The target is a bacterial DNA repair protein. Its site is a largely helical surface where nonpolar side chains lie among charged ones.

Target sequence: MKKTTQRVSEIRVSYRPRAGHKPLIQTSQDAFNELHPFFPSQTIALQERVVALYLNRANRVLGAYEVSKGGISGTVVDARLILSVGLKVACSGIILGHNHPSGNPTPSQQDLELTARLREACKLVDMRLLDHLILIPDGRFQSLADEGYL

Starting design, a 71-residue minibinder: NGGGSGPDPNFKFTAEKFIEFWDTLTLFAEDYHSGKSTDEHLDRMLSILRSSGGRISKQELRDIAERIVAR

The two are predicted to dock like this:
């Protein structure tokens, strides 16, 4: 009689698209409008979050993924995680967003280094980093693409 | 569940191959920062990309990998 078979931990990854809701992104304002709901007014001035939007080739949003609740300046943002999700949803483009609780819209050196690294890594997997938005508590944002950093 | 309109390209990078690729990039980074030859890991990364339908040149891959790991 065989012994009870032990099993390894199950790892599951899935994507469940919502039917019919794929907003078109034509401007940085469009990207902000889709990112902003992931930064509630109660916490946008308190803690950094990093959220990725995933777009198809028609620049429509396939979905959003909250990458971290620790932000860029105090937490490692894992490009491997961001791209793994992009591969799973079969995206062609990524827009990154994070908030500055302080209200300072200026990208830090760490923000610029993450952006450059992610842009290079996207090339390896046939994706594009389309923009990186910095959101601030007063409802404004800074687009790194509009400012010439991308 | 494909993206965009029109036919998908034949380039397909599975999650398993991406994990292997990224692990190899980590080893490339170790050799790069140690001053060792990076050719072994570069060739492996190139093989993984080409088996997935990628058309990147070896020199282009080296340039991108070095920009990623030089930080």
């Amino acid at each position: 009689m065989k012994k009870t078979t032990q099993r390894v931990s199950e790892i599951r990854v899935s994507y469940r698209p919502r039917a019919g809701h794929k907003p078109l992104i034509q401007t940085s304002q469009d990207a902000f409008n889709e990112l902003h709901p992931f930064f509630p007014s109660q916490t946008i001035a308190l803690q950094e979050r990093v959220v990725a939007l995933y777009l198809n080739r028609a620049n429509r949003v396939l979905g959003a993924y909250e990458v971290s609740k620790g932000g860029i300046s105090g937490t490692v943002v894992d490009a491997r995680l961001i791209l793994s999700v992009g591969l799973k949803v079969a995206c062609s483009g990524i827009i990154l967003g994070h908030n500055h609780p302080s209200g300072n819209p200026t990208p830090s050196q760490q923000d610029l280094e993450l952006t450059a690294r992610l842009r290079e890594a996207c090339k390896l997997v046939d994706m594009r980093l389309l923009d990186h938005l910095i959101l601030i508590p007063d409802g404004r944002f800074q687009s790194l693409a509009d400012e010439g950093y991308l | 569940n494909g993206g965009g309109s029109g036919p998908d390209p034949n380039f397909k990078f599975t999650a398993e191959k991406f994990i292997e690729f990224w692990d190899t990039l980590t080893l490339f980074a170790e050799d790069y920062h140690s001053g060792k030859s990076t050719d072994e890991h570069l060739d492996r990364m190139l093989s993984i990309l080409r088996s997935s339908g990628g058309r990147i040149s070896k020199q282009e891959l080296r340039d991108i990998a070095e920009r990623i790991v030089a930080r």

All structures are computed, and every outcome reflects a predicted interface rather than a measured affinity. At the start, binder F18, F21 and W22 in helix 1 cover target A79, R80, L83, S84, L87, A121, L124 and V125. The preceding binder loop reaches target L87, V125 and D126, and helix 3 lies along the stretch from target E120 to L124. Each trial mutates the working design, the best binder so far, and is compared with it.

Trial 1 makes R71→N at the binder's C-terminus, where the arginine sits near the like charge of target R117. The mutation is predicted to make the binder bind no differently and is not kept. N71 has no lasting target contact, which suggests that any repulsion at this chain end costs little.

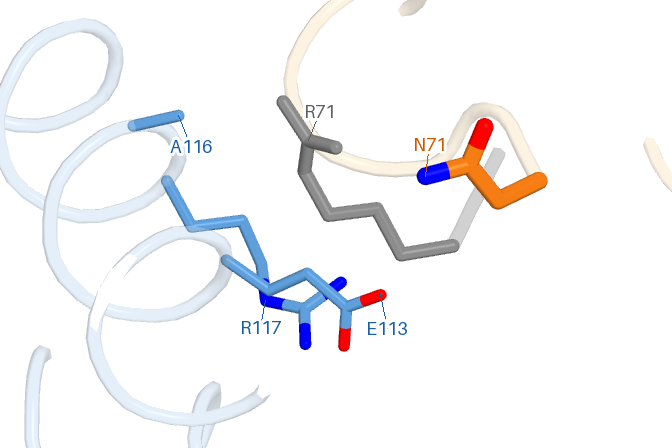
R71→N near target E113, A116 and R117, with the old side chain gray, the new one orange and target residues blue. Here and below, any dashes link polar atoms that lie close in one sampled model; a bond that most other predictions lack is treated as absent in the text.

Trial 2 makes F11→Y/D23→K. Loop residue F11 rests against target V125 and D126, and D23 in helix 1 forms a salt bridge with target R80. The variant loses predicted affinity and is set aside. It cannot be placed reliably on the target. A lysine facing R80 would plausibly turn attraction into repulsion, but its effect cannot be separated from that of the tyrosine.

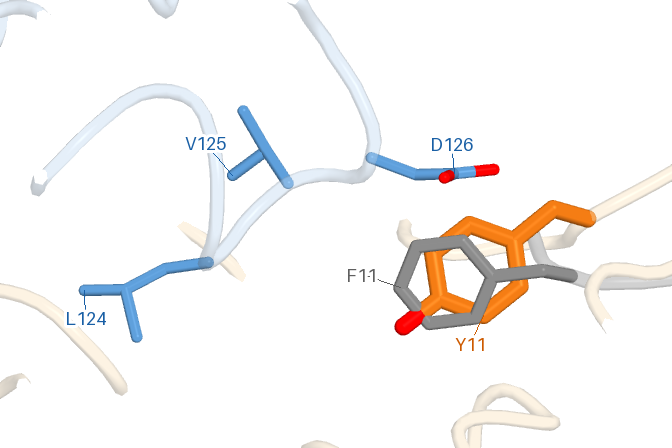
F11→Y near target L124, V125 and D126, with the variant laid onto the earlier design's pose.

Trial 3 makes G4→Q/P9→Y in the N-terminal loop, where G4 grazes target R57 and P9 has no stable partner. The result is likely a poorer binder than the working design, by prediction, and is dropped. Its placement is uncertain, and the old contacts do not explain the loss. Replacing glycine and proline may alter the shapes the loop can adopt.

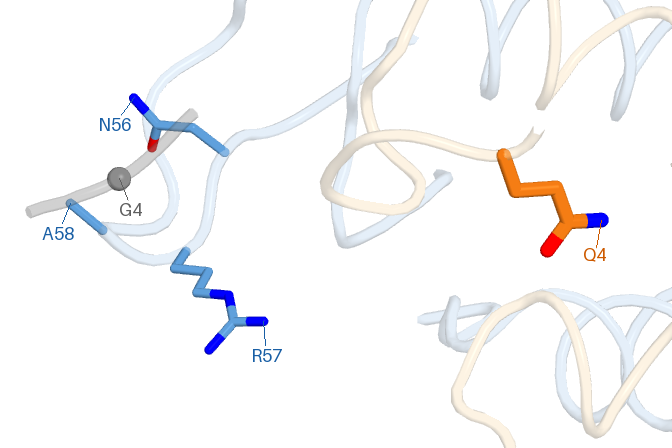
G4→Q near target N56, R57 and A58, with the variant laid onto the earlier design's pose.

Trial 4 makes F13→I at a loop position that contacts target L87 and V125. The predicted consequence for complex formation is a gain, and the variant becomes the working design. I13 keeps both partners while the binder shifts: D8 gains a backbone hydrogen bond with target D126, A15 meets target K88, and I68 leaves target L124. The smaller, branched side chain may let the binder settle more favorably against this nonpolar patch.

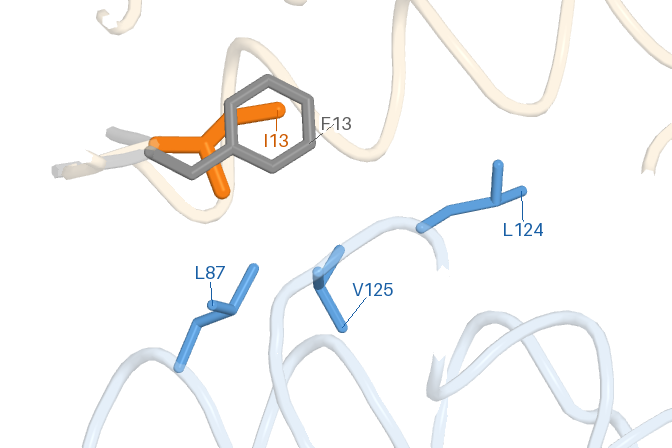
F13→I with target L87, L124 and V125.

Trial 5 makes G6→Q/I64→Y. Loop residue G6 has no regular contact, whereas I64 in helix 3 lies against target E120, K123 and L124. With these mutations, recognition of the target is predicted to deteriorate sharply, and neither is kept. No dependable binding mode emerges. Tyrosine may fit poorly in the space isoleucine fills, although the loop mutation could contribute.

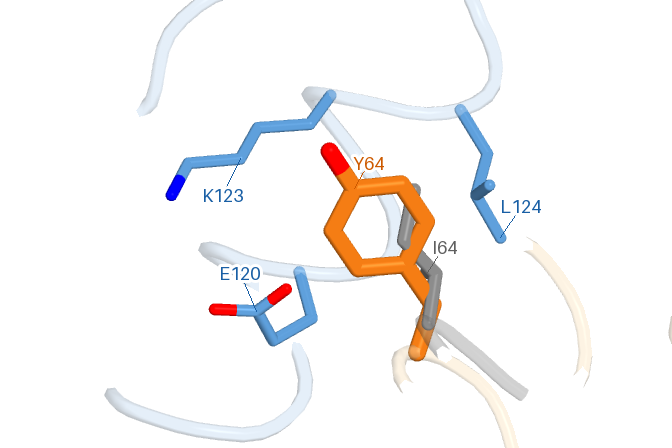
I64→Y with target E120, K123 and L124.

Trial 6 makes I64→W/I68→V in helix 3. I64 has the same partners as before, and I68 contacts target R117, E120 and A121. The pair is predicted to make the binder bind far worse and is discarded. The variant's position on the target is unresolved. A large ring at one position and a shorter side chain a turn away could both disturb the fit of the helix.

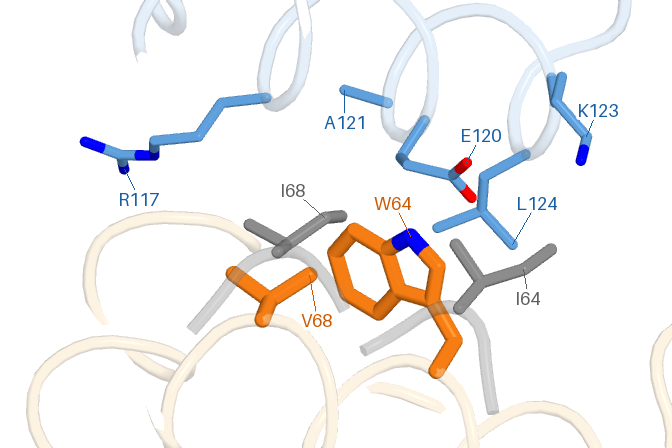
I64→W/I68→V with target R117, E120, A121, K123 and L124.

Trial 7 repeats R71→N, now that the arginine lightly brushes target E113 and R117. The variant keeps roughly the same predicted affinity, so the working design stands. N71 lies against target E113, apparently an exchange of one minor peripheral contact for another.

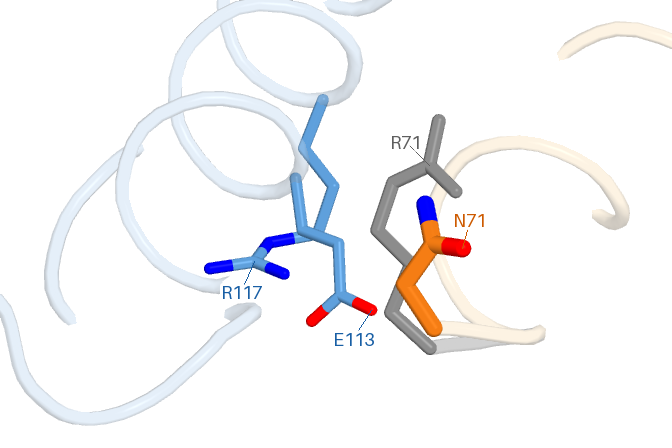
R71→N with target E113 and R117, the old binder laid onto the new pose.

Trial 8 makes F11→V/I64→R, replacing the ring on target V125 and D126 and the isoleucine on target E120, K123 and L124. The prediction is a much poorer binder than the working design, and the variant is dropped. Its contacts cannot be assigned with confidence. Disturbing nonpolar packing in the loop and helix 3 together may be more than this interface tolerates, but neither mutation is isolated here.

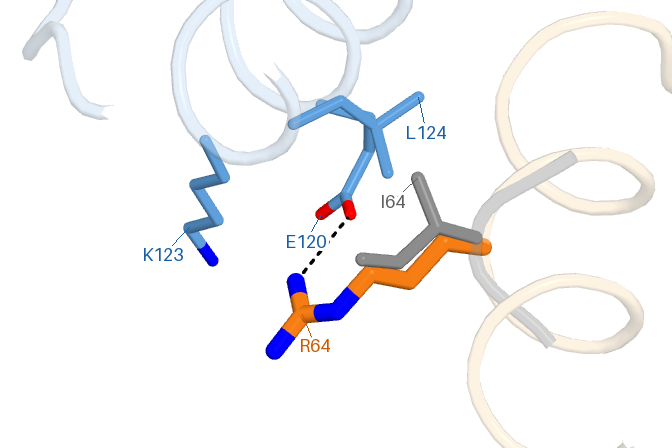
I64→R with target E120, K123 and L124.

Trial 9 makes D23→N, changing the helix 1 residue that pairs with target R80. The computed effect on complex formation is a loss, and D23 stays. N23 only skims R80, although binder I68 regains target L124. Because asparagine is close to aspartate in size but neutral, the loss most likely reflects the missing salt bridge.

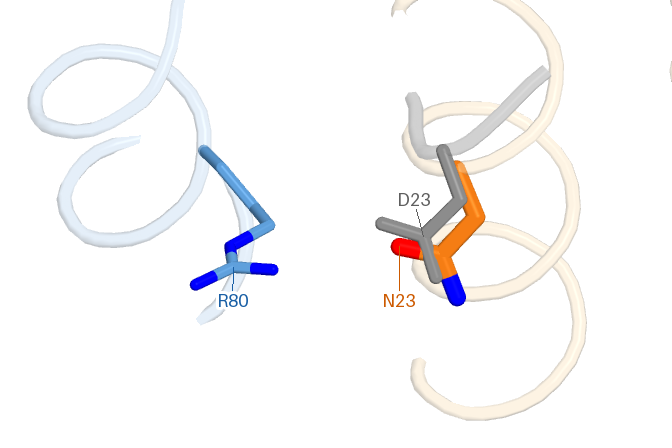
D23→N with target R80.

Trial 10 makes G54→K in the loop between helices 2 and 3, where glycine has no persistent target contact. Recognition of the target is expected to improve, and the mutation is carried forward. K54 forms a salt bridge with target D126, lies against L124 and donates a hydrogen bond to the backbone of K123. Lysine seems to suit this edge because its long nonpolar stem can cover the leucine while its charged tip reaches polar partners.

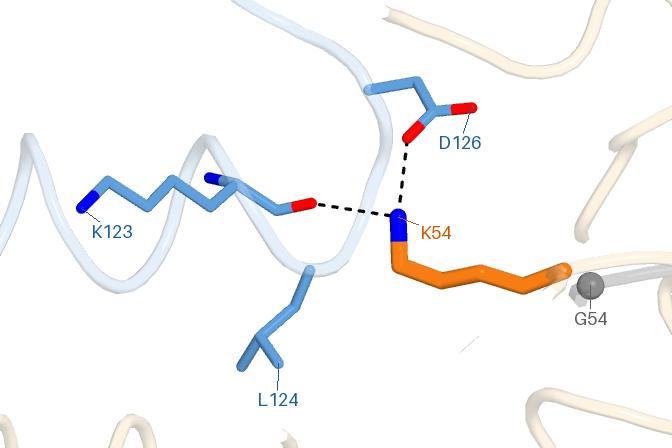
G54→K with target K123, L124 and D126.

Trial 11 makes I19→D/T26→E in helix 1. I19 has only glancing contact with target R80 and S84, and T26 has no consistent partner. The pair is predicted to make the binder bind better and joins the working design. Both new acids form salt bridges with target R80, flanking binder D23. Binder F18 trades target R80 for S84, and binder R71 pairs with target E113. Added negative charge around R80 is the likely benefit, though the share of each mutation is unknown.

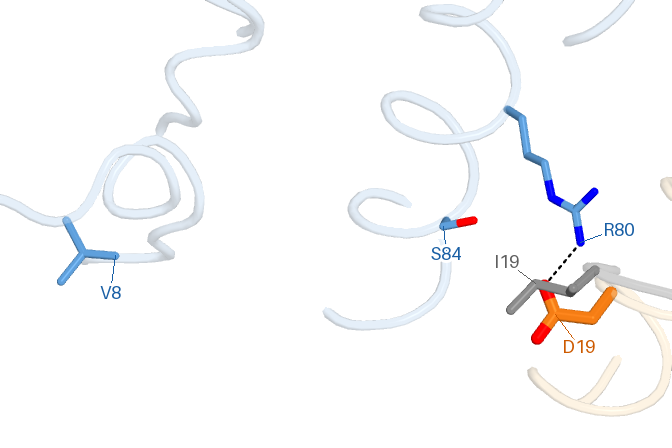
I19→D with target V8, R80 and S84.

Trial 12 makes L49→R/R67→I. L49 in helix 2 just reaches target L124, while R67 in helix 3 lies against target E120 and forms a salt bridge with it, close to the like charge of target K123. The variant loses predicted affinity and is not retained. R49 bonds to the backbone of target L124 and pairs with D126, while I67 touches E120 without a salt bridge. Binder D8 loses its hydrogen bond to target D126, and F11 leaves target V125. These losses appear to outweigh the new polar contacts.

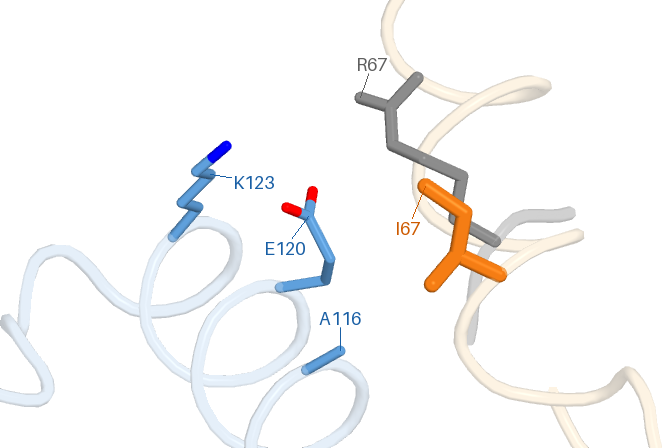
R67→I with target A116, E120 and K123.

Trial 13 makes A15→L/F21→L in helix 1. A15 at this stage has no firm contact, and F21 sits on target L124. The modelled result is likely a better binder than the working design and replaces it. L15 spans target S84, L87 and K88, L21 scarcely reaches L124, and binder W22 adds target L83. Binder I68 loses a backbone hydrogen bond to target R117, and R71 parts from target E113. The extra surface covered by L15 is a plausible source of the gain, but L21 may also help the helix settle.

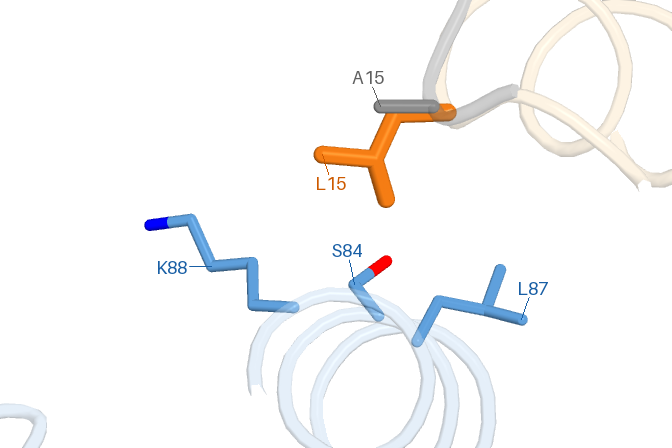
A15→L with target S84, L87 and K88.

Trial 14 makes I64→R alone, with the isoleucine now contacting target K123 and L124. No clear difference in complex formation is predicted, and I64 stays. R64 keeps both partners and adds packing and a salt bridge with target E120, while binder L21 closes on L124. Arginine's flexible stem can apparently stand in for isoleucine. The large loss in trial 8 may therefore depend on F11→V, on the combination, or on that earlier interface having less support elsewhere.

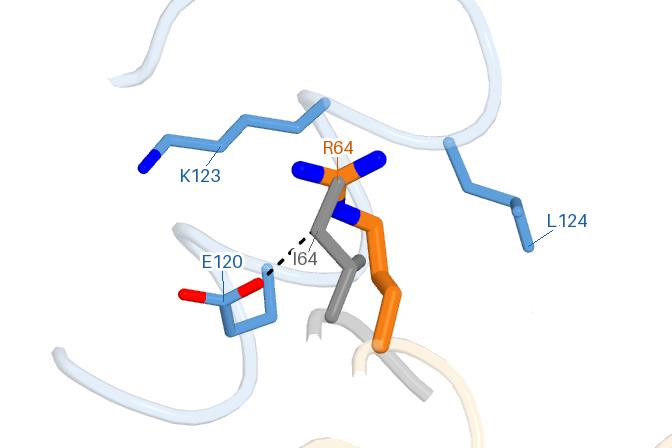
I64→R with target E120, K123 and L124.

Trial 15 makes W22→Q in helix 1, where the tryptophan contacts target A79, R80, L83 and A121. Recognition of the target is predicted to deteriorate, so W22 is retained. Q22 touches only R80. A smaller, polar side chain probably cannot fill the nonpolar space that the indole ring occupies beside the two target alanines.

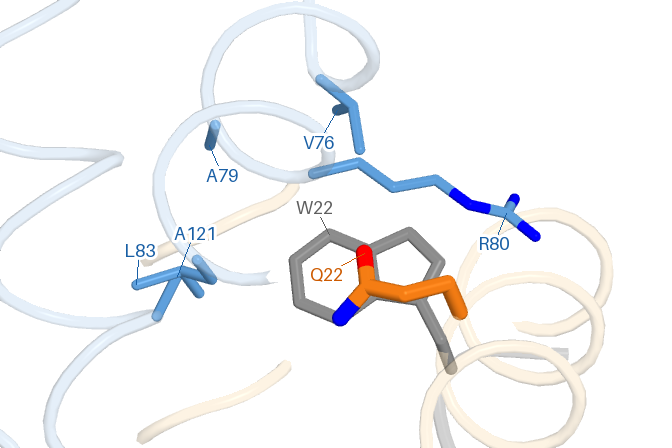
W22→Q with target V76, A79, R80, L83 and A121.

Trial 16 makes L15→D/W22→E, replacing that same tryptophan and the leucine on target S84, L87 and K88. The mutations are predicted to make the binder bind far worse and are discarded. D15 forms a salt bridge with target K88 and E22 rests on R80, but their other contacts vanish. Placing acids beside basic residues does not seem to repay the loss of nonpolar packing.

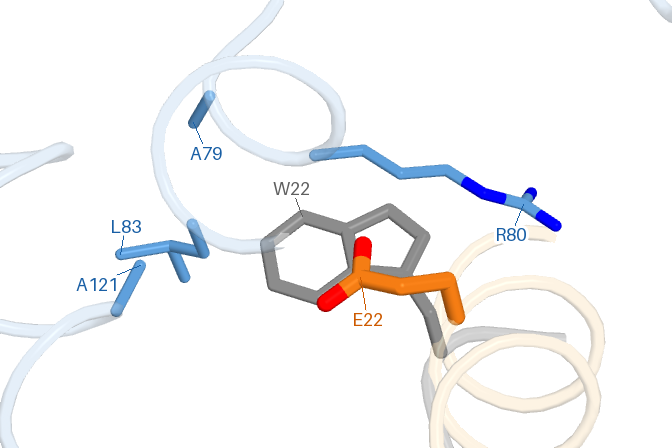
W22→E with target A79, R80, L83 and A121.

Trial 17 makes D8→E/L49→I. Loop residue D8 has a backbone hydrogen bond with target D126 despite their like charges, and L49 now sits against target L124. The variant keeps about the same predicted affinity and is not adopted. E8 has no sustained contact, I49 only brushes L124, and binder K54 loses its contacts with target K123 and L124. These interactions may be dispensable, or relief of the repulsion with D126 may offset their loss.

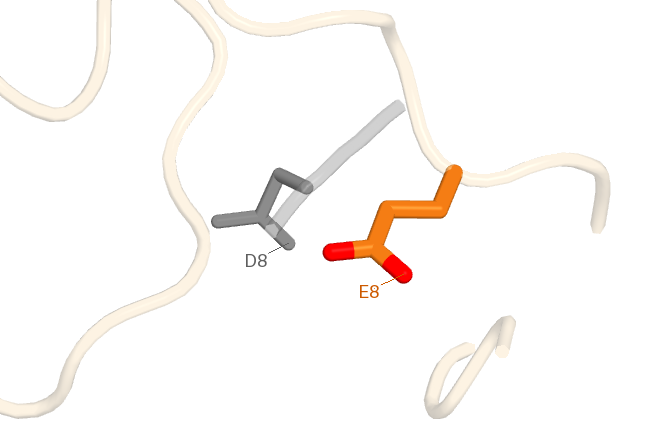
D8→E, with the old binder laid onto the new pose and no target residue close enough to be drawn.

Trial 18 makes F11→A/E26→D. F11 lies on target V125 and D126, and E26 pairs with target R80. The variant is predicted to be on par with the working design, which stays unchanged. A11 falls out of regular contact, D26 hardly reaches R80, and binder D8 loses its hydrogen bond, while L21 settles onto target L124. The contacts do not fully explain this tolerance, although binder D19 and D23 may be enough to satisfy R80.

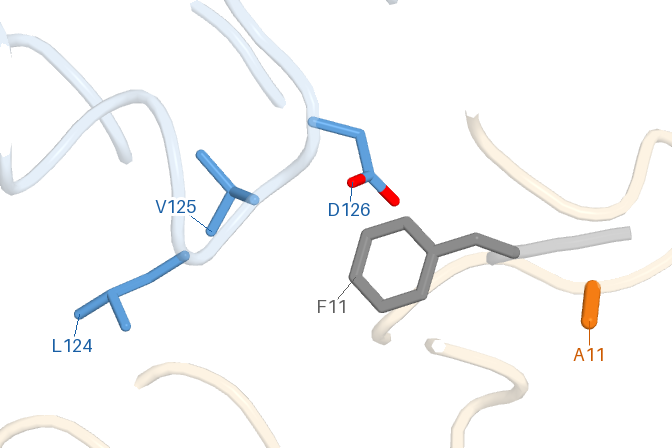
F11→A with target L124, V125 and D126.

The best design overall is the one from trial 13, which carries F13→I/A15→L/I19→D/F21→L/T26→E/G54→K. It is predicted to bind far better than the start, and its interface is modelled with confidence.

Final sequence: NGGGSGPDPNFKITLEKFDELWDTLELFAEDYHSGKSTDEHLDRMLSILRSSGKRISKQELRDIAERIVAR

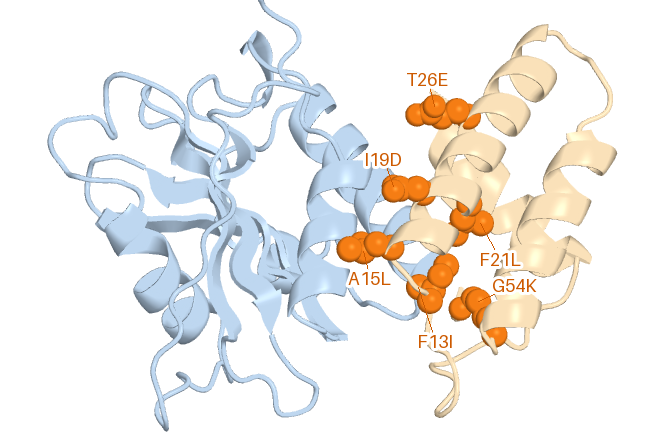
The whole final complex, with the target pale blue, the binder pale orange and the side chains that differ from the start as orange spheres.

The predictions favor a binder with a nonpolar center and complementary charges around it. On helix 1, that means a large aromatic residue at position 22 against target A79, R80, L83 and A121, and leucine at 15, introduced together with leucine at 21, against target S84, L87 and K88. Binder F18 lies between them, though no trial tests it. In the adjoining loop, isoleucine is preferred to phenylalanine at 13. Target R80 favors acids at binder positions 19, 23 and 26, with the most direct evidence for D23, and the edge formed by target K123, L124 and D126 favors lysine at 54. Helix 3 meets the target from E120 to L124 through I64, R67 and I68, with arginine tolerated at 64 in the final design.

The predictions disfavor a polar replacement for binder W22, acids at both 15 and 22, and removal of the negative charge at 23. Aromatic residues at 64, isoleucine at 67 and replacement of G4 and P9 also warrant caution, although each appears only in paired mutations. Binder position 71 accepts asparagine with little predicted effect, and positions 8, 11, 26 and 49 tolerate some substitutions once the rest of the interface is in place.